Mutating a minibinder against a MazG nucleotide pyrophosphohydrolase domain

The target, a MazG nucleotide pyrophosphohydrolase domain protein, has this sequence: MNNCEVYKLAMEKYGESHQMTVAVEELSELQKEVCKYQRGENSKQEMAEEIADVEIMLEQMKQHFGFGSLVELYKQGKVNRLKERMEL

The starting design is a 92-residue minibinder: NGNYTDEETKAIAKKALAELLKHRGDDEYIKGNYDYYLSLIKELAKSYENDPKIKELFDAMFIVMPAKRDQPPELEDDLVAFFQLLIKALSQ

Co-folded model of the target and the binder:
Amino acid sequence: MNNCEVYKLAMEKYGESHQMTVAVEELSELQKEVCKYQRGENSKQEMAEEIADVEIMLEQMKQHFGFGSLVELYKQGKVNRLKERMEL
Amino acid sequence: NGNYTDEETKAIAKKALAELLKHRGDDEYIKGNYDYYLSLIKELAKSYENDPKIKELFDAMFIVMPAKRDQPPELEDDLVAFFQLLIKALSQ
């Protein structure tokens, strides 16, 4: 079973409201780990773990709402603008 | 009418991208060519009705273009990104 199938089943089992709440919780955990890292209180591995948790929840949201290509379009435009600001 | 090969679509997208970059930051160019780009993208989309991944990219532009009609810098950014992503998708 691939990840897309797992994400679909998770959304079906737990529901949109629940999964969006979990996404908010994972974002809060990542914020905490970033702050700890800035203070020298954790390792980069702990940030990486929370980044993975956030990415999984963002993938479920993008898949559920059908926003994959829309998000990619916005990301490419923002990276293009970043390159321009850095004169690349 | 609307039956473009992948190579023809890439060539059209590369020309559109080059023209957009030539006029980068020119809000009046974007405003004046809104209907041209919308018509072009609609015409190209006809060739990809049966390709779900590429169709999704076209459908994203059909959301973006009316939403950004009165915001030339944002519309320009999305037009540039669209043609870049289309060229990339057809080059795999």

The site is a mostly helical stretch of the target from G66 to E84. Binder helix 3 meets target S69 with E56 and lays A60, M61 and V64 over target L70, L73 and Y74. Helix 4 adds D78, A81 and L85 against target Y74, Q76 and L73. Binder Q84 hydrogen-bonds to target N80, while binder D77 and R24 form salt bridges with target R81 and E84, respectively. All structures and effects on binding described here are computed, not measured in a laboratory.

Each mutation is made in the binder, and each mutant is compared with the current lead, the best design so far.

The first mutant combines I63F and P73Q, and its predicted affinity is higher. Binder I63 had no steady target contact, whereas the longer F63 in helix 3 reaches target L70. Binder position 73 only grazes target R81 before and after. The new hydrophobic contact is the likelier cause, though the mutations are not tested separately. Both enter the current lead.

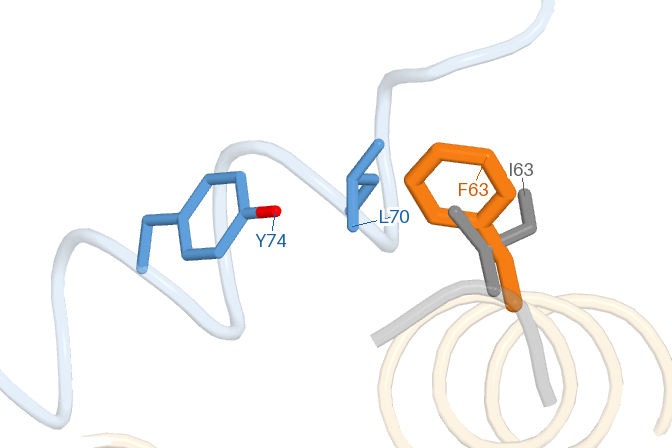
I63F beside target L70 and Y74, with the old side chain in gray, the new one in orange and target residues in blue. Dashes in these pictures mark polar contacts in a single prediction; the text goes by what most predictions agree on, which may be fewer bonds.

K53I leaves predicted affinity about the same. Neither side chain at this helix 3 position holds a contact with the target, so the added hydrophobic surface has no partner there. K53 stays.

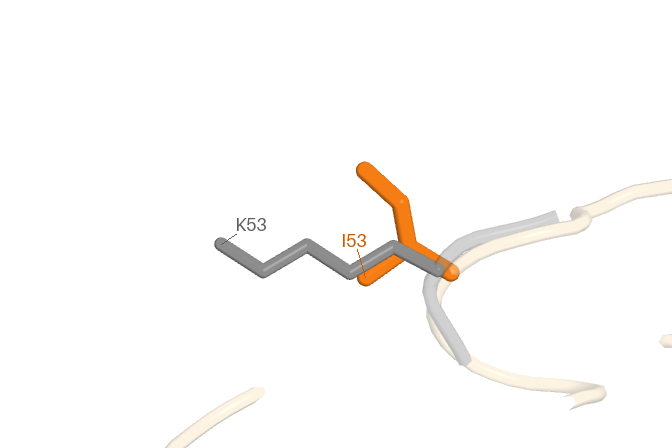
K53I, with no target residue close enough to be drawn.

With E56Y and A81L, predicted affinity is lower. Binder Y56 gives up the glutamate's hydrogen bond to target S69 and lies against target E72 and L73, while binder L81 moves from target Q76 to L73 and Y74. The whole binder shifts, gaining some hydrophobic contacts but breaking the salt bridge from its R24 to target E84. The extra packing apparently does not repay the lost polar bonds, and the pair is dropped.

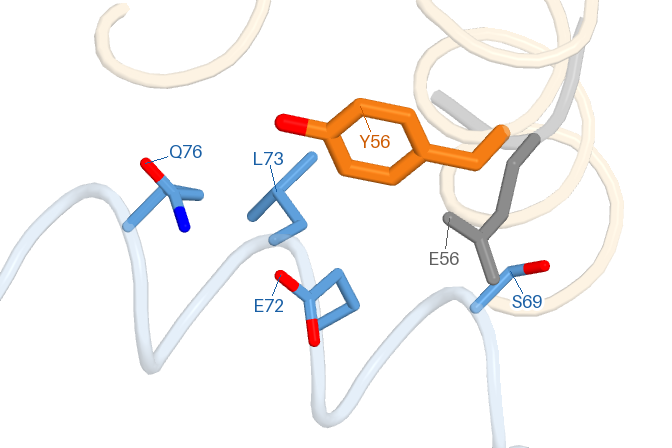
E56Y near target S69, E72, L73 and Q76, with the old binder laid onto the new pose.

Predicted affinity is far lower for D78N with L85F. In the current lead, these helix 4 positions rest on target Y74 and on target L73 and Q76, respectively. The mutant has no reliable placement on the target, so its contacts cannot be read. A rigid ring may fit poorly where the leucine sat, but the aspartate's charge is also gone.

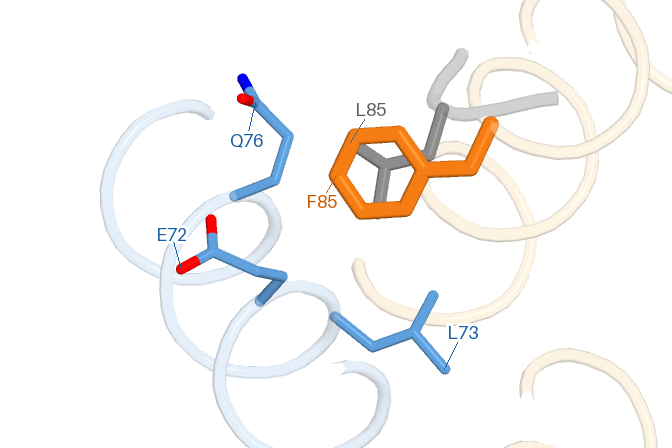
L85F with target E72, L73 and Q76.

Q84L gives lower predicted affinity. Leucine cannot make the hydrogen bond from binder Q84 to target N80, and the binding pose becomes uncertain. Since this mutation comes alone, it suggests that this part of helix 4 needs a polar side chain.

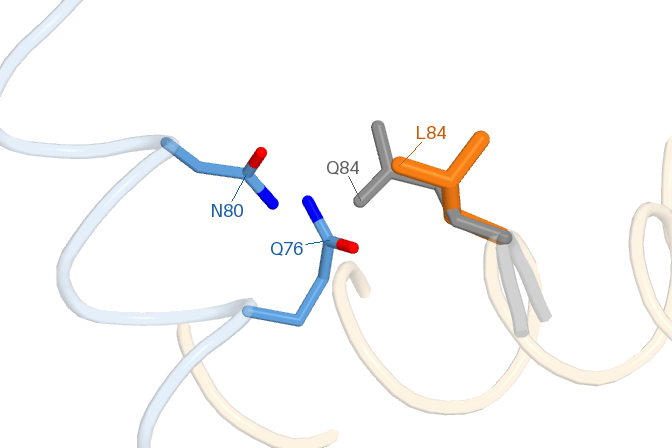
Q84L with target Q76 and N80.

Together, E56V, Q73E and D77N make predicted affinity much lower, and no dependable pose emerges. Valine cannot hydrogen-bond to target S69 as E56 does, and asparagine lacks the charge for the salt bridge to target R81. Either loss could matter, and the new glutamate at binder position 73, near that arginine, evidently does not compensate.

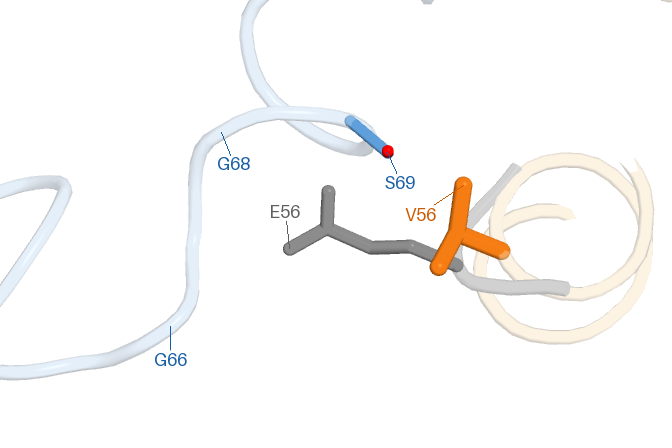
E56V with target G66, G68 and S69.

A mutant carrying M61F, D77N and A81R also has far lower predicted affinity. Its pose is unresolved, so any explanation rests on the old contacts. It puts a ring where binder M61 met target L73, again removes the charge facing target R81, and replaces a small alanine against target Q76 with a long, positive side chain.

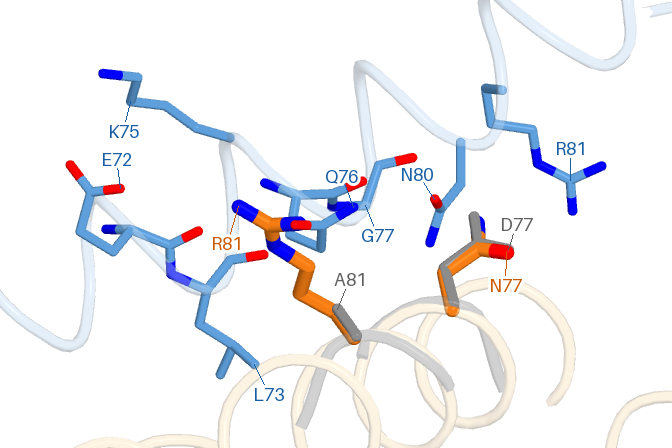
Binder A81R and D77N, laid onto the earlier pose, near target L73, Q76, G77, N80 and R81.

When L57K accompanies A81R, predicted affinity is again far lower, with no trustworthy pose. Binder L57 only brushed target S69, but a lysine could disturb the packing around helix 3. Every mutant so far that enlarges binder A81 has lost ground, which hints at limited room beside target Q76, although each carried other mutations.

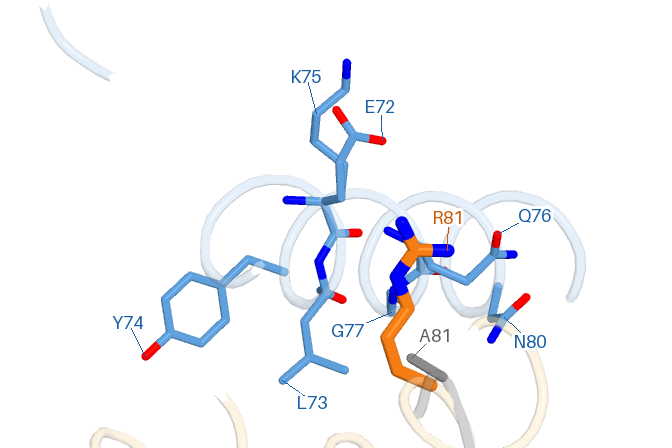
Binder A81R, laid onto the earlier pose, near target E72, L73, Q76 and N80.

For D78Y, predicted affinity is higher. The aspartate touched only target Y74, whereas the tyrosine spreads across target L73, Y74 and G77. Glycine has no side chain, so it leaves a stretch of helix surface that a broad ring can plausibly cover. Nearby, binder D77 now nestles against target G77 and R81, and binder Q73 also meets that arginine. This mutation earns the credit alone and joins the current lead.

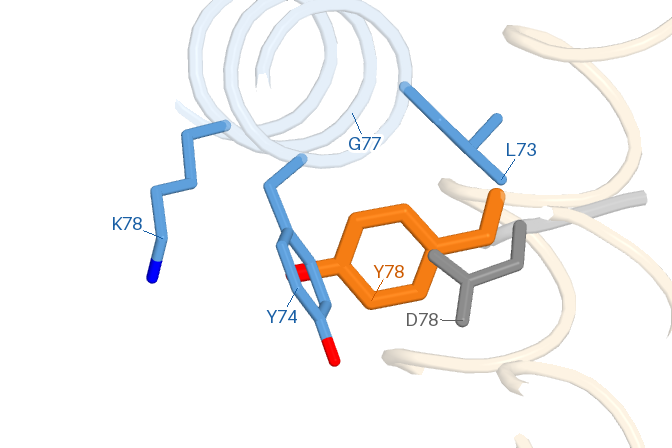
D78Y with target L73, Y74, G77 and K78.

Pairing E74D with F82M makes predicted affinity far lower and leaves the pose undetermined. Binder E74 had no lasting target contact and F82 only skimmed target L73, so the contacts do not explain the loss. Both mutations are discarded.

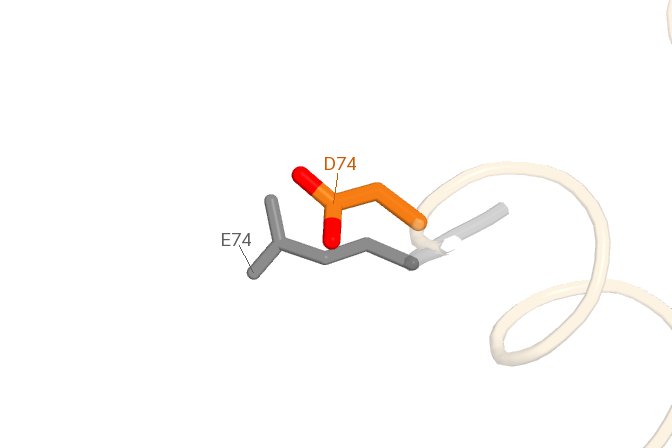
E74D laid onto the earlier pose, with no target residue close enough to be drawn.

P66D with F82I yields higher predicted affinity. Binder position 66 stays clear of the target, but I82 now sits against target L73, which binder M61 ceases to contact. The backbone of binder D77 gains a hydrogen bond to target N80, and binder Q84 settles against target Q76. The compact, branched isoleucine may suit target L73 better than phenylalanine or methionine does, though P66D could also contribute. Both are kept.

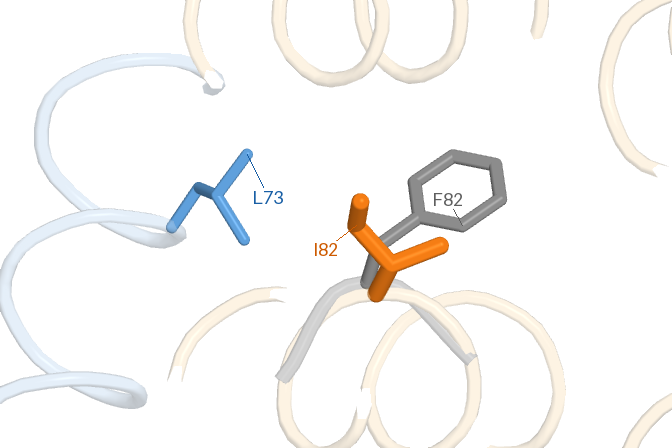
F82I with target L73.

Predicted affinity is higher with D27S, K46P and Q71D as well. The first two lie in helix 2 and the third in a loop, and none has a steady target contact before or after. Binder E56 gains a hydrogen bond to the backbone of target G68, but the contacts do not show how these mutations bring that about. All three pass into the current lead.

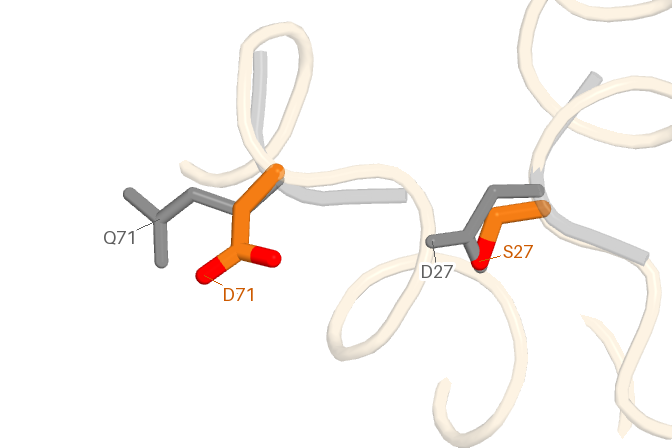
D27S and Q71D, with no target residue close enough to be drawn.

A60E on its own makes predicted affinity far lower, and the binder can no longer be placed with confidence. The alanine in helix 3 fits against target S69 and L70. Glutamate probably crowds this spot and buries a charge beside a leucine.

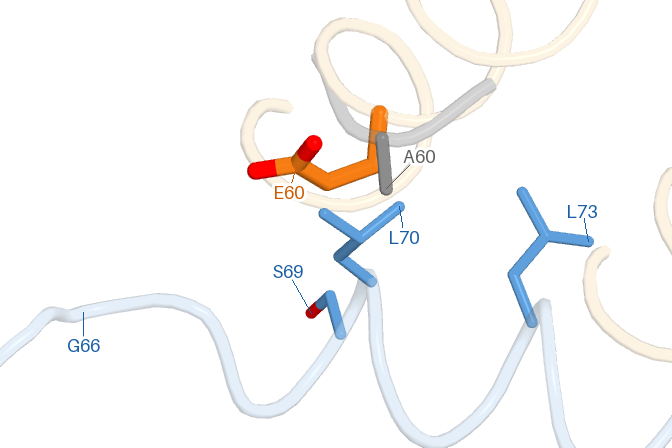
A60E with target G66, S69, L70 and L73.

The mutant with R24G and L85M shows much lower predicted affinity. Binder M85 retains the leucine's contacts with target E72, L73 and Q76, but G24 loses the salt bridge to target E84. The bonds from binder D77 to target R81 and from binder Q84 to target N80 vanish too, and D77 ends up near the like-charged target E84. This points toward the loop arginine as a support for the polar end of the interface, without clearing L85M.

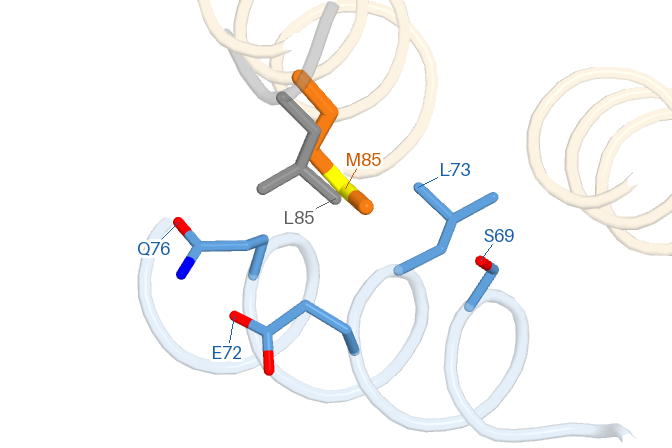
L85M with target S69, E72, L73 and Q76.

Combining Y78N, A81G and I82F gives far lower predicted affinity. All three helix 4 positions are left with only glancing contacts around target L73, and binder E56 loses its hydrogen bonds to the backbone of target G68 and S69. New contacts from binder M61, K68 and Q73 do not make up the difference. The likely problem is looser packing, perhaps worsened by a flexible glycine within the helix.

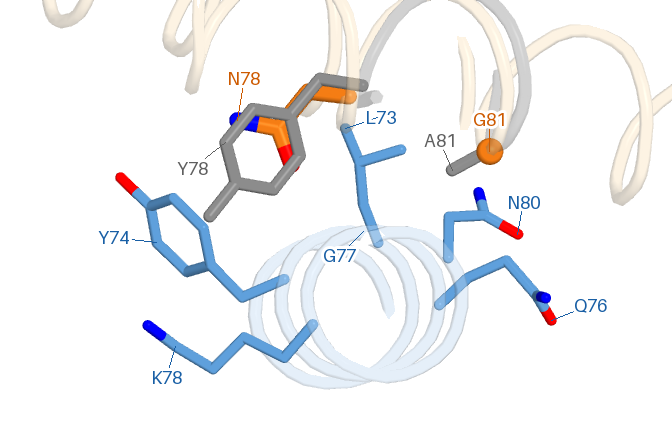
Y78N and A81G with target L73, Y74, Q76, G77, K78 and N80.

Predicted affinity is essentially unchanged by E76D. This helix 4 position keeps its charge and has no steady target contact in either form. Binder R24 picks up a hydrogen bond to the backbone of target N80, to no clear benefit, and E76 is retained.

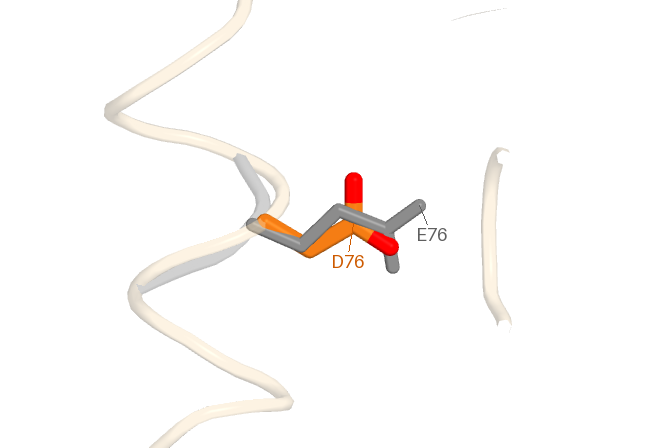
E76D, with no target residue close enough to be drawn.

With E56W, L57K and L85Y, predicted affinity is far lower and no credible pose is found. Tryptophan cannot reproduce the hydrogen bonds that binder E56 accepts from target G68 and S69, and lysine adds charge where binder L57 now leans on target S69. Tyrosine brings a ring to the leucine's place against target E72, L73 and Q76. Any of these could be responsible.

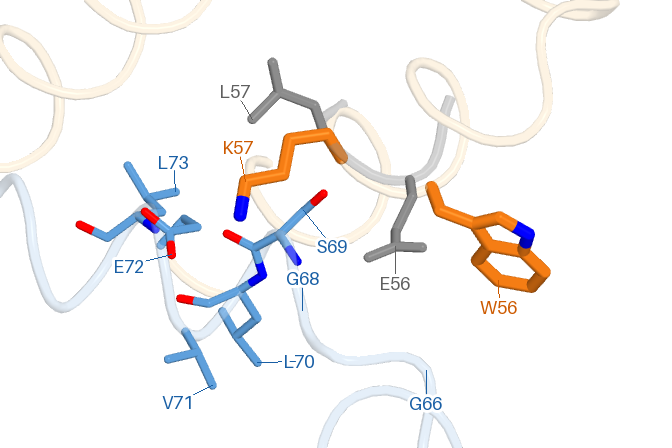
E56W and L57K, laid onto the earlier pose, near target G68, S69, L70 and L73.

L57F with K68I leads to much lower predicted affinity, again without a reliable pose. Binder L57 rested on target S69, while binder K68 only brushed target Y74. Both lysine and phenylalanine at position 57 appear in weaker mutants, so the leucine's shape may matter, though it is never changed alone.

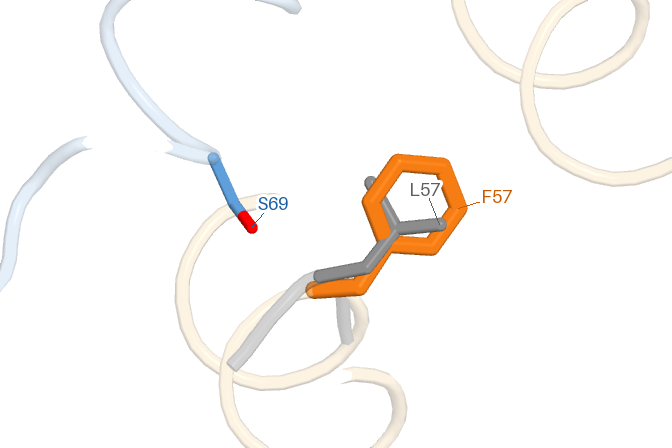
L57F, laid onto the earlier pose, beside target S69.

The best design overall carries D27S, K46P, I63F, P66D, Q71D, P73Q, D78Y and F82I. It has a confidently modelled interface and far higher predicted affinity than the starting design.

Its sequence is: NGNYTDEETKAIAKKALAELLKHRGDSEYIKGNYDYYLSLIKELAPSYENDPKIKELFDAMFFVMDAKRDDPQELEDYLVAIFQLLIKALSQ

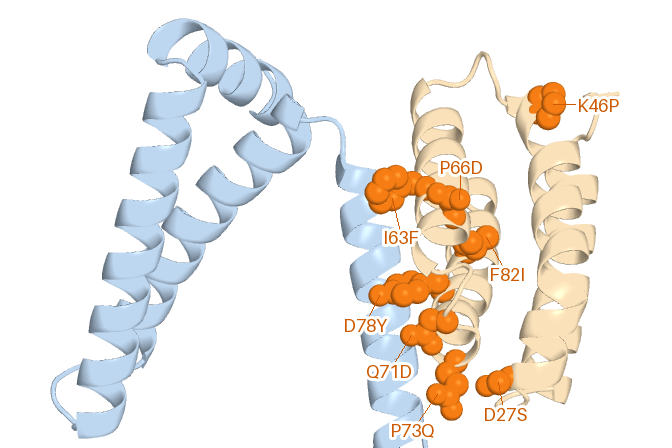
The final complex, with the target in pale blue, the binder in pale orange and side chains that differ from the start as orange spheres.

Against this target, the predictions favor close hydrophobic packing over L70, L73, Y74 and G77, flanked by polar bonds. In the binder, that means an aromatic ring at 78, which has the most direct support, and probably one at 63, along with aliphatic side chains at 57, 64, 82 and 85. Alanine suits the close approaches at 60 and 81. At one end, binder E56 hydrogen-bonds to target G68 and S69. At the other, binder Q84 bonds to target Q76 and N80, binder D77 pairs with target R81, and binder R24 pairs with target E84.

The predictions argue most clearly against a large, charged side chain at binder position 60 and a hydrophobic one at 84. With less certainty, because the mutations came in groups, they also disfavor removing the charges at 24, 56 and 77, replacing A81 with a larger residue or glycine, and putting rings at 57 or 85.